Mutating a minibinder against an ATP-binding cassette domain-containing protein

The target was an ATP-binding cassette domain-containing protein.

Target sequence: MALLEVKQLTKHFGGLTAVGDVTLELNEGELVGLIGPNGAGKTTLFNLLTGVYEPSEGTVTLDGHLLNGKSPYKIASLGLGRTFQNIRLFKDLTVLDNVLIAFGNHHKQHVFTSFLRLPAFYKSEKELKDKALELLKIFDLDGDAETLAKNLSYGQQRRLEIVRALATEPKILFLDEPAAGMNPQETAELTELIRRIKDEFKITIMLIEHDMNLVMEVTERIYVLEYGRLIAQGTPDEIKTNKRVIEAYLGGEA

Starting binder sequence: MTSDEKMEKLLFKVVKEYKGKLGDKESFEVAARFMVFAYNFLPPEEAEEKIEEYFEEVFEEIKNR

Predicted structure:
Amino acid sequence: MALLEVKQLTKHFGGLTAVGDVTLELNEGELVGLIGPNGAGKTTLFNLLTGVYEPSEGTVTLDGHLLNGKSPYKIASLGLGRTFQNIRLFKDLTVLDNVLIAFGNHHKQHVFTSFLRLPAFYKSEKELKDKALELLKIFDLDGDAETLAKNLSYGQQRRLEIVRALATEPKILFLDEPAAGMNPQETAELTELIRRIKDEFKITIMLIEHDMNLVMEVTERIYVLEYGRLIAQGTPDEIKTNKRVIEAYLGGEA
Amino acid sequence: MTSDEKMEKLLFKVVKEYKGKLGDKESFEVAARFMVFAYNFLPPEEAEEKIEEYFEEVFEEIKNR
């Protein structure tokens, strides 16, 4: 019944095993953490899950579909969404237009005419515009709908990026270090946003972080990666006191 | 140039190259799907290296349905 199944996933780069024998799963509606120190292999694992890297061994299955051998485009189309640590937006488009482009069901003349700097067409379907505004309201961005994305604050840009990813209606959303560079208040606001996303969209989330704080607050289960291997799995409470995990983060005795 | 500026230039160049090869509706759909995929899913280095290959993949999918 797992939505995402990863079995004995391995990636070699020449003689180096960058990710080795990783087995994990995500169930529908779960909020699961992936943590580990710098250099643990989290980026390599994500590139394997998204199809940017081809696995050397093992399998990845999403909702019954084998992902091995599929391009990143095919994998995204099967219901995998993500964000990046660095915010990626169409910065010369408005907040509203950034969302509308992601619905994929626009009038031919509306968003892409503006984005490609062709003569402007107006008139998205009123229903699509209303849906976009409703989505923006969930993230407290509807009041800025006509603002250019580049003029939003950092926190608002993060919210808009997440909104755009959700507009594609993914089955799984990967959040890649979304709290990076945030102060405690911003992190708390992001924490509440992640809870709301899970509840409102009935979506499965994998949250990738270096820092345990956010992960301990919002996740149900945590996988810990070190040197390309999973070294622990458990609830936040179990991971918090796991000696092996503590040693990995402190650079303790191996 | 920022990675976003590079992405915009690459996307504009590729979309212009394919403009008119499909009906207006299909051309819009290809561009929309590609832009969302590229910005939401492709790491910057992967996009810079293979943007034309990924655009062609989206184009062929829509052309062949």

All structures and effects described here were computed by modelling the complex and rating its interface, and none was measured.

The first variant combined Phe12 to Ile, Ala32 to Tyr and Pro43 to Leu, and predicted affinity fell sharply. Tyr32 kept alanine's contact with target Phe112 and added hydrogen bonds to the backbone of target Leu100 and Ile101. However, Leu43 lost proline's contact with target Val52, and Ile12 no longer grazed the target. No single mutation could be blamed.

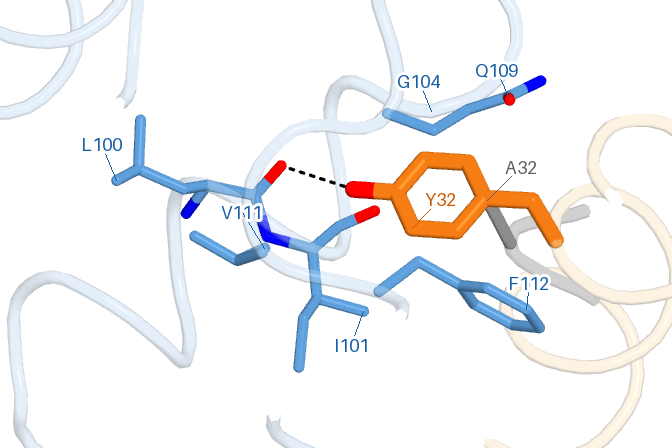
Ala32 to Tyr near target Leu100, Ile101 and Phe112, with the old side chain gray, the new one orange and target residues blue. In every panel, a dashed line is a polar contact in that particular model; a bond that most other predictions lack is treated as absent in the text.

Phe28 to Gln, Ala32 to Leu and Glu57 to Arg together lowered predicted affinity greatly. The binder shifted, Leu32 lost alanine's contact with target Phe112, and Arg57 touched target Ser71 without glutamate's hydrogen bond or its packing against target Tyr73. The larger side chains at 32 and 57 may have fitted poorly.

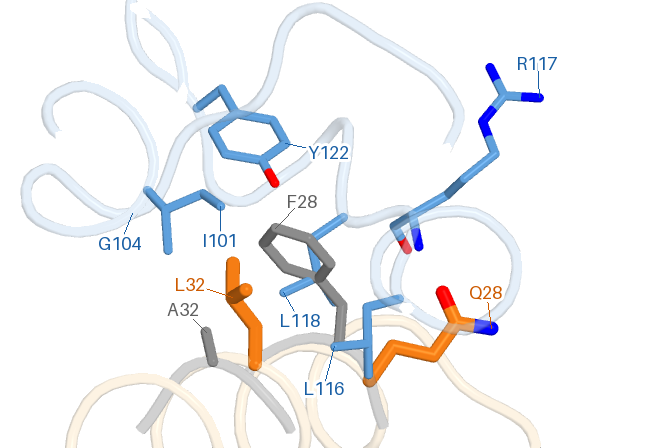
Phe28 to Gln and Ala32 to Leu near target Ile101, Leu116 and Leu118, with the old binder laid onto the new pose.

With Glu29 to Leu alone, predicted affinity dropped steeply. The glutamate had no stable target contact, yet the variant could not be placed reliably on the target. The contacts did not explain this.

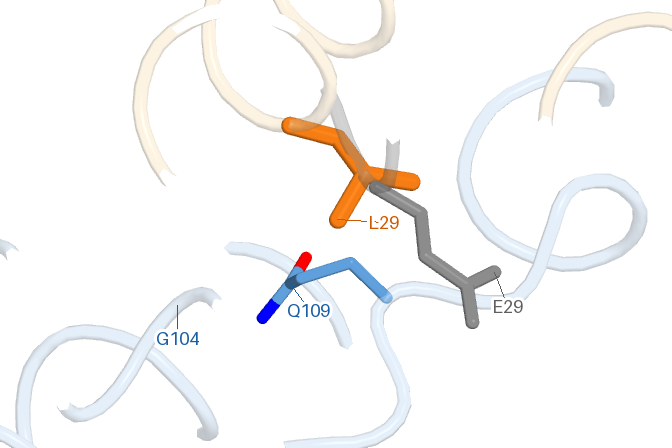
Glu29 to Leu near target Gly104 and Gln109.

Changing Lys19 to Asn made predicted affinity fall. Neither residue held a target contact from this loop. Elsewhere, binder Arg33 gained a hydrogen bond to target Tyr73 while binder Glu8 left target Phe115, so the effect was probably indirect.

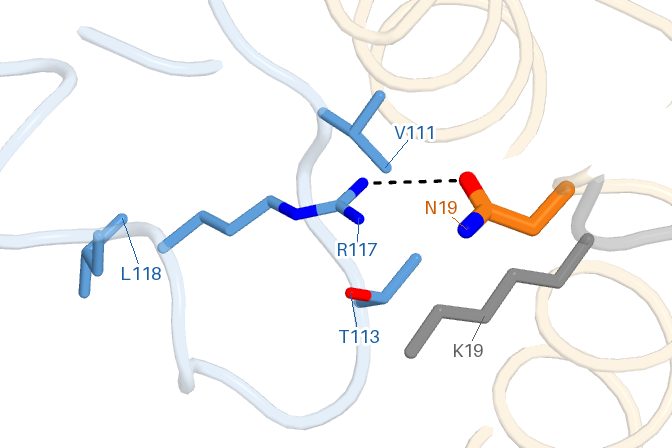
Lys19 to Asn near target Arg117 and Leu118.

Phe37 to Ile, in the second helix, brought a large fall in predicted affinity. The phenylalanine had rested against target Pro72 and Tyr73, and without it the binding mode became uncertain. A shorter, branched side chain probably could not cover those rings as a flat aromatic one did.

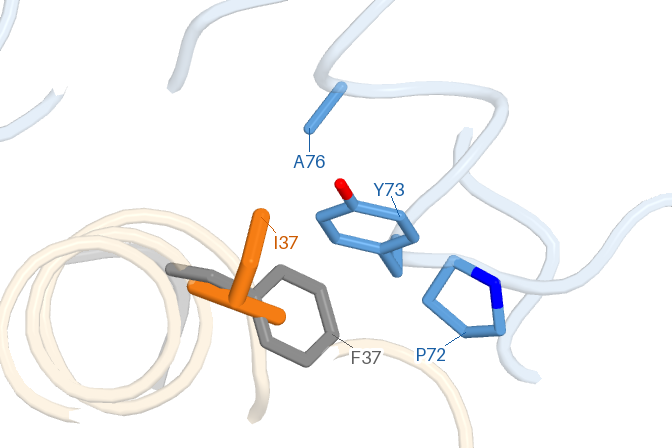
Phe37 to Ile beside target Pro72, Tyr73 and Ala76.

A variant carrying Met35 to Asp, Ala38 to Pro and Asn40 to Asp fell far below the parent sequence in predicted affinity, and had no dependable placement. Met35 had sat among target Phe90, Ile101, Phe112 and Phe115, while Asn40 had hydrogen bonded to target Arg164. Burying a charge in that hydrophobic patch and putting proline inside the second helix were both plausible causes.

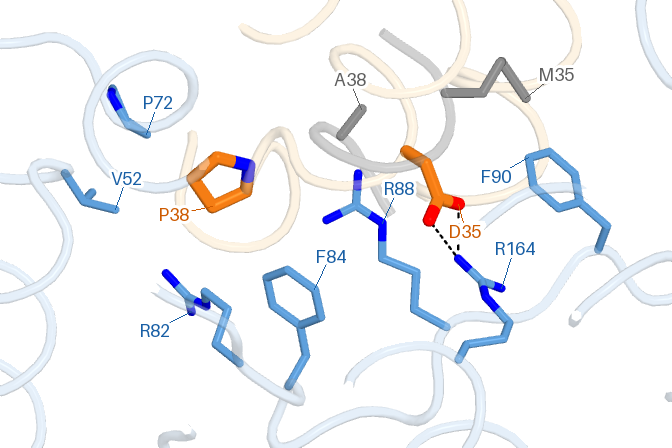
Met35 to Asp and Ala38 to Pro near target Arg88, Phe90 and Arg164.

When Phe12 to Tyr, Asp24 to Glu and Leu42 to Ile were combined, predicted affinity declined. Tyr12 lost a faint contact with target Leu116, Glu24 reached target Pro119, and Ile42 kept the backbone hydrogen bond to target Arg88. These small differences gave no clear reason for the decline.

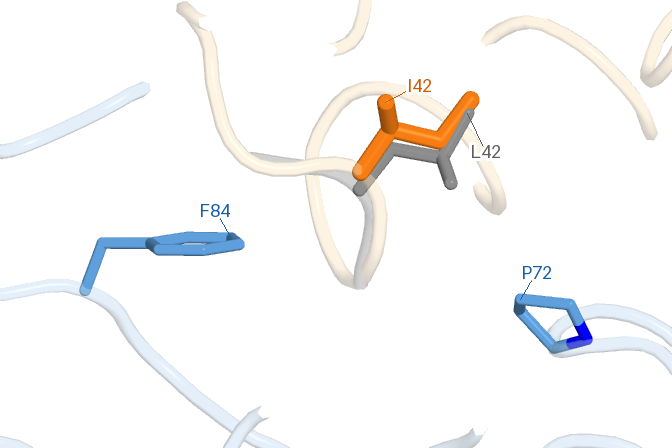
Leu42 to Ile near target Pro72 and Phe84.

Phe28 to Leu left predicted affinity essentially unchanged. The phenylalanine had only brushed target Val111 and Phe112, whereas leucine lay against target Thr113 and Leu118. Either hydrophobic residue seemed acceptable here, and the parent sequence kept Phe28.

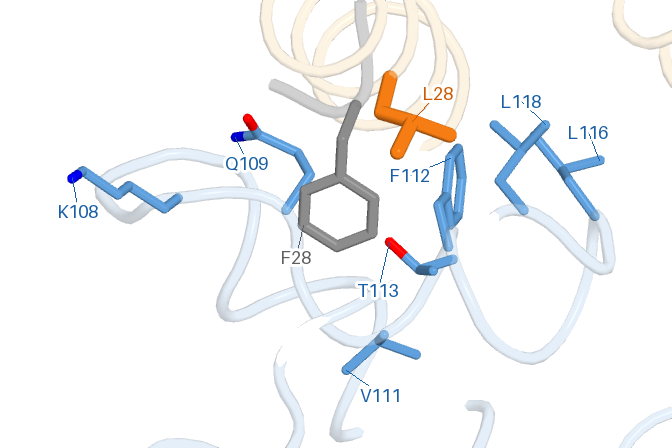
Phe28 to Leu among target Val111, Phe112, Thr113 and Leu118.

Glu8 to Met, Ala38 to Pro and Phe41 to Leu sent predicted affinity far down, leaving the binder's position unresolved. Glu8 had touched target Phe115, and Phe41 had occupied a pocket formed by target Thr50, Pro72, Ala76, Leu80 and Arg82. Leucine may have underfilled it, though proline could also have disrupted the helix.

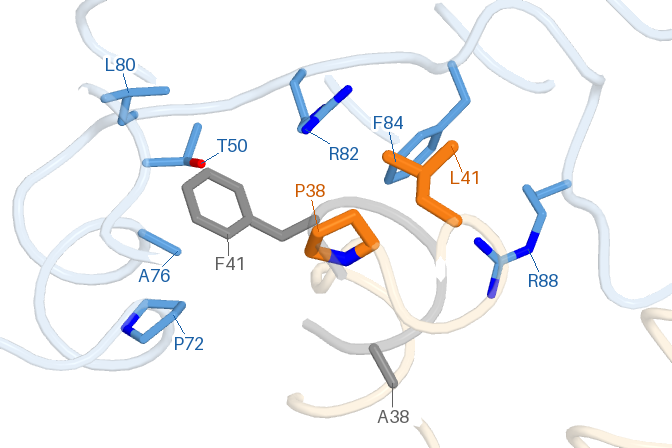
Phe41 to Leu and Ala38 to Pro near target Thr50, Pro72, Leu80 and Arg82, with the variant laid onto the earlier pose.

The combination of Met7 to Lys, Tyr39 to Asn and Tyr54 to Arg cut predicted affinity heavily, and no trustworthy complex emerged. Tyr39 had lain along target Arg88, Leu89 and Phe90, and Tyr54 against target Pro72. Losing both rings probably cost packing, and Lys7 may have been repelled by target Arg88.

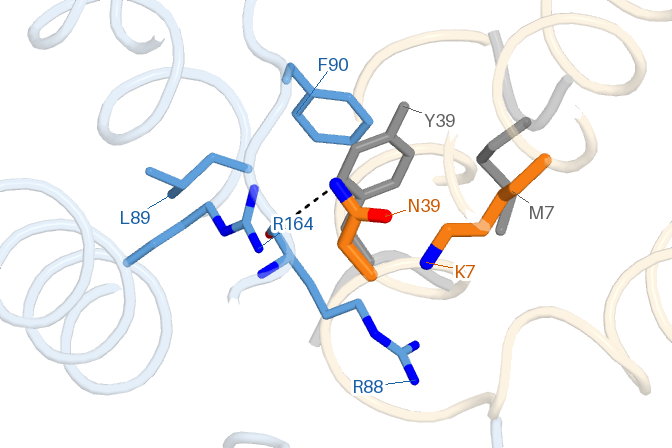
Tyr39 to Asn and Met7 to Lys near target Arg88, Leu89 and Phe90.

With Asp4 to Asn, Lys19 to Tyr and Pro44 to Glu, predicted affinity rose. Asp4 had formed a salt bridge with target Arg88, whereas Asn4 packed against that arginine and hydrogen bonded to the backbone of target Leu89. Target Arg88 also gained packing from binder Met7 and a backbone hydrogen bond with binder Tyr39. Tyr19 had no stable contact, and Glu44 only skimmed the target. Better seating on this target loop may have helped, although no mutation was isolated. All three entered the parent sequence.

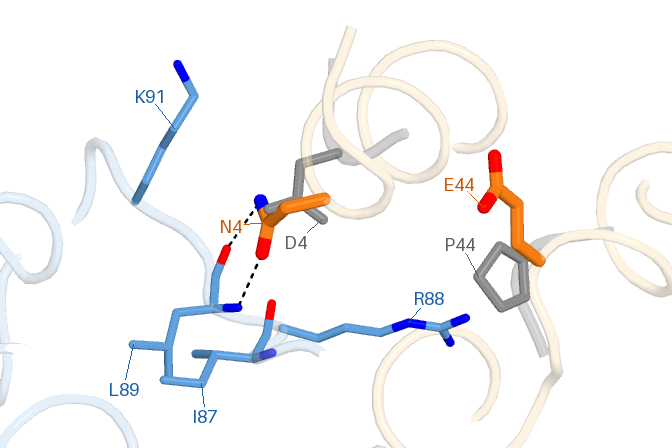
Asp4 to Asn and Pro44 to Glu near target Arg88, Leu89 and Lys91.

Adding Asn40 to Asp, Glu46 to Arg and Glu61 to Met caused a steep fall in predicted affinity. Asp40 turned a hydrogen bond with target Arg164 into a salt bridge, and Arg46 bonded to the backbone of target Val52, but Met61 lost the hydrogen bond to target Tyr73. That loss, or the cost of stripping water from a charged Asp40, may have outweighed the gains.

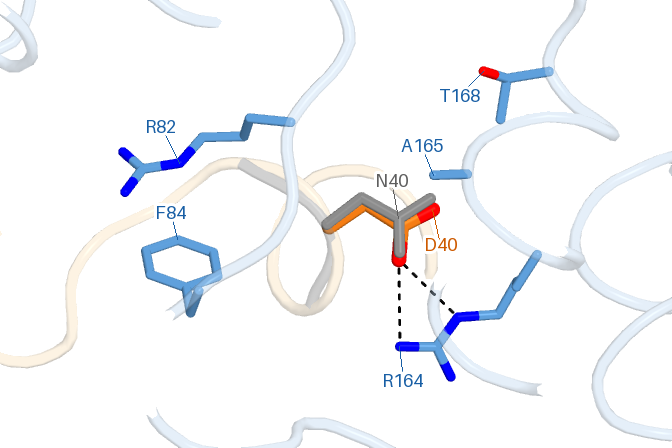
Asn40 to Asp near target Arg82, Phe84 and Arg164.

Glu29 to Leu, made on the updated parent sequence, again lowered predicted affinity sharply. This time leucine touched target Ile101, but the binder moved, separating its Met7 from target Arg88 and its Val36 from target Ala102. An extra hydrophobic residue may have encouraged competing orientations, which would also fit the earlier uncertain placement.

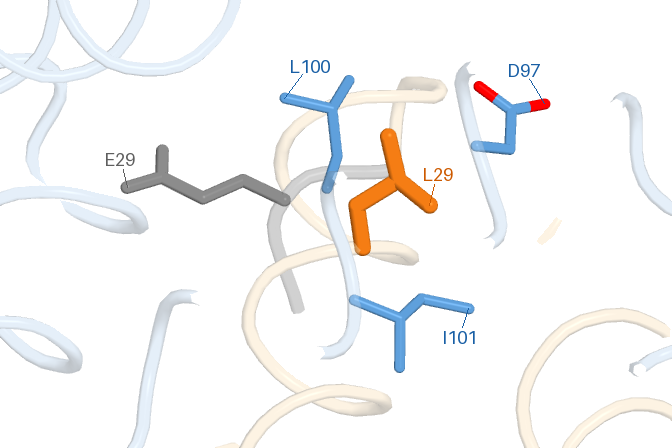
Glu29 to Leu near target Asp97, Leu100 and Ile101, with the old binder laid onto the new pose.

Tyr39 to Phe raised predicted affinity. The ring still contacted target Arg88, Leu89, Phe90 and Arg164, and the backbone hydrogen bond survived. Binder Glu8 and Phe12 now reached target Phe90, and Glu8 no longer sat near the like charge of target Asp92. Removing the hydroxyl apparently let the first helix settle more favorably, and Phe39 joined the parent sequence.

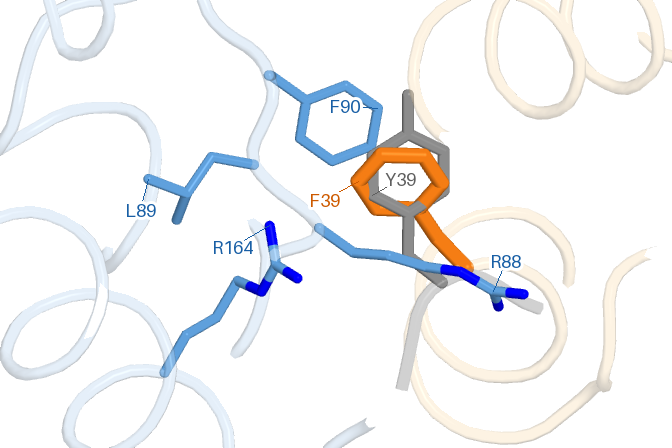
Tyr39 to Phe beside target Arg88, Leu89, Phe90 and Arg164.

After Phe37 to Leu, predicted affinity fell a long way. Leucine retained target Tyr73 but lost target Pro72 and Ala76, and binder Phe39 lost its backbone hydrogen bond to target Arg88. New contacts elsewhere did not compensate. Together with the isoleucine result, this suggested that the site needed the ring's size and shape as well as hydrophobicity.

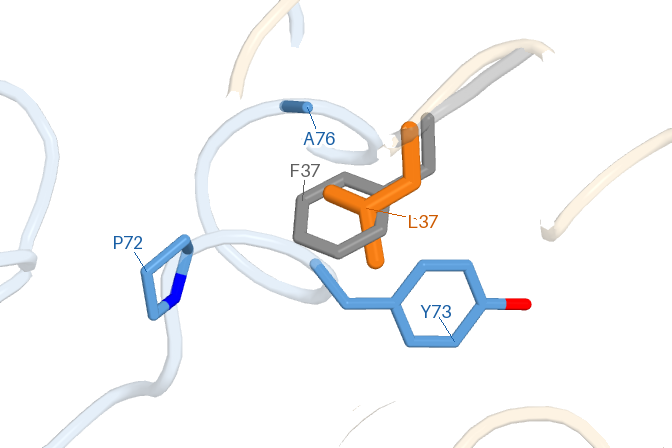
Phe37 to Leu beside target Pro72, Tyr73 and Ala76.

Combining Phe37 to Leu with Phe41 to Tyr and Glu44 to Pro also gave a large drop in predicted affinity. No reliable binding mode was found. Leu37 had already been costly alone, so any penalty for putting a hydroxyl into the pocket around binder position 41 remained unknown.

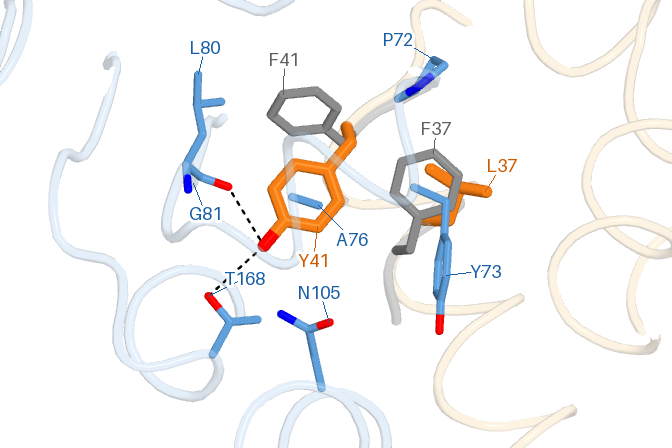
Phe41 to Tyr and Phe37 to Leu near target Pro72, Tyr73, Ala76 and Leu80.

For Leu11 to Phe, Arg33 to Tyr and Glu46 to Phe, predicted affinity fell markedly. Phe11 made no lasting target contact. Tyr33 packed against target Gly104 and Asn105, which arginine had only grazed, and Phe46 added target Tyr53, while binder Phe12 lost target Phe90. The contacts did not account for so large a fall.

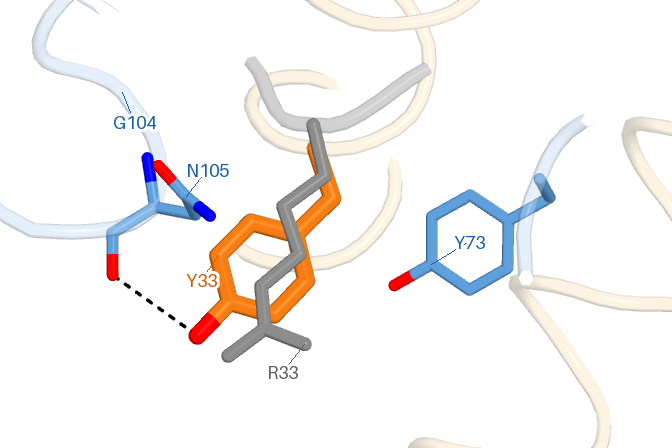
Arg33 to Tyr near target Tyr73, Gly104 and Asn105.

Tyr19 to Ala, Arg33 to Tyr and Phe39 to Tyr reduced predicted affinity greatly. Alanine lost the contact that Tyr19 had by then formed with target Leu118, and binder Glu61 lost its hydrogen bond to target Tyr73. Tyr33 gained packing and Tyr39 bonded to the backbone of target Leu89, but this did not offset the losses. Tyr39 probably contributed, having already fared worse than phenylalanine.

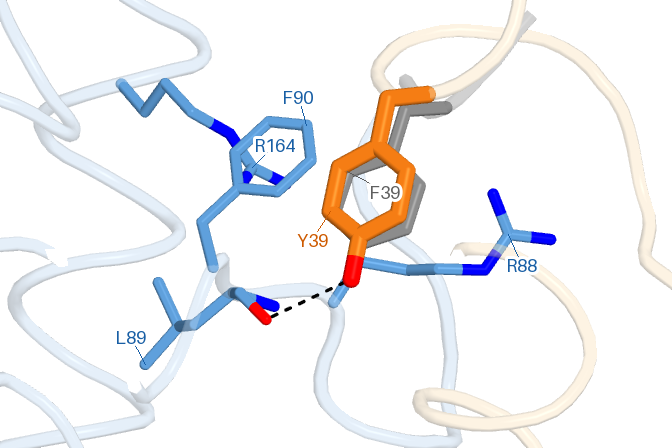
Phe39 to Tyr beside target Arg88, Leu89, Phe90 and Arg164.

The best design overall carried Asp4 to Asn, Lys19 to Tyr, Tyr39 to Phe and Pro44 to Glu. Its predicted affinity was far above the start, and its interface was modelled with confidence.

Final binder sequence: MTSNEKMEKLLFKVVKEYYGKLGDKESFEVAARFMVFAFNFLPEEEAEEKIEEYFEEVFEEIKNR

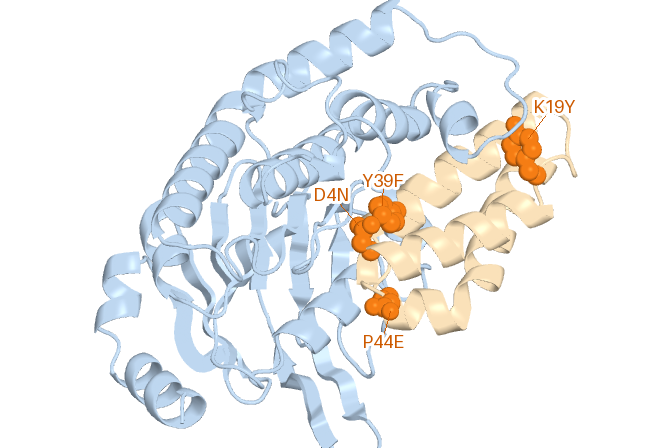
The final complex, with the target pale blue, the binder pale orange and side chains that differ from the start as orange spheres.

The predictions favored a binder whose second helix presented three aromatic rings: Phe37 against target Pro72, Tyr73 and Ala76, Phe39 along target Arg88 to Phe90, and Phe41 in the pocket by target Leu80. Single mutations supported phenylalanine at 37 and 39, while the case for 41 rested on contacts and combined variants. On the same helix, small Ala32 and hydrophobic Phe28, Met35 and Val36 covered the patch around target Ile101 and Phe112.

Around this core, the favored design used neutral Asn4 and Asn40 to hydrogen bond with target Leu89 and Arg164, and Glu57 and Glu61 with target Ser71 and Tyr73. The predictions argued against binder leucine at 29 and leucine or isoleucine at 37 and, less directly, against charge at 35, proline at 38 and bulky replacements at 32 or tyrosine at 33. Extra contacts alone were a poor guide to predicted affinity.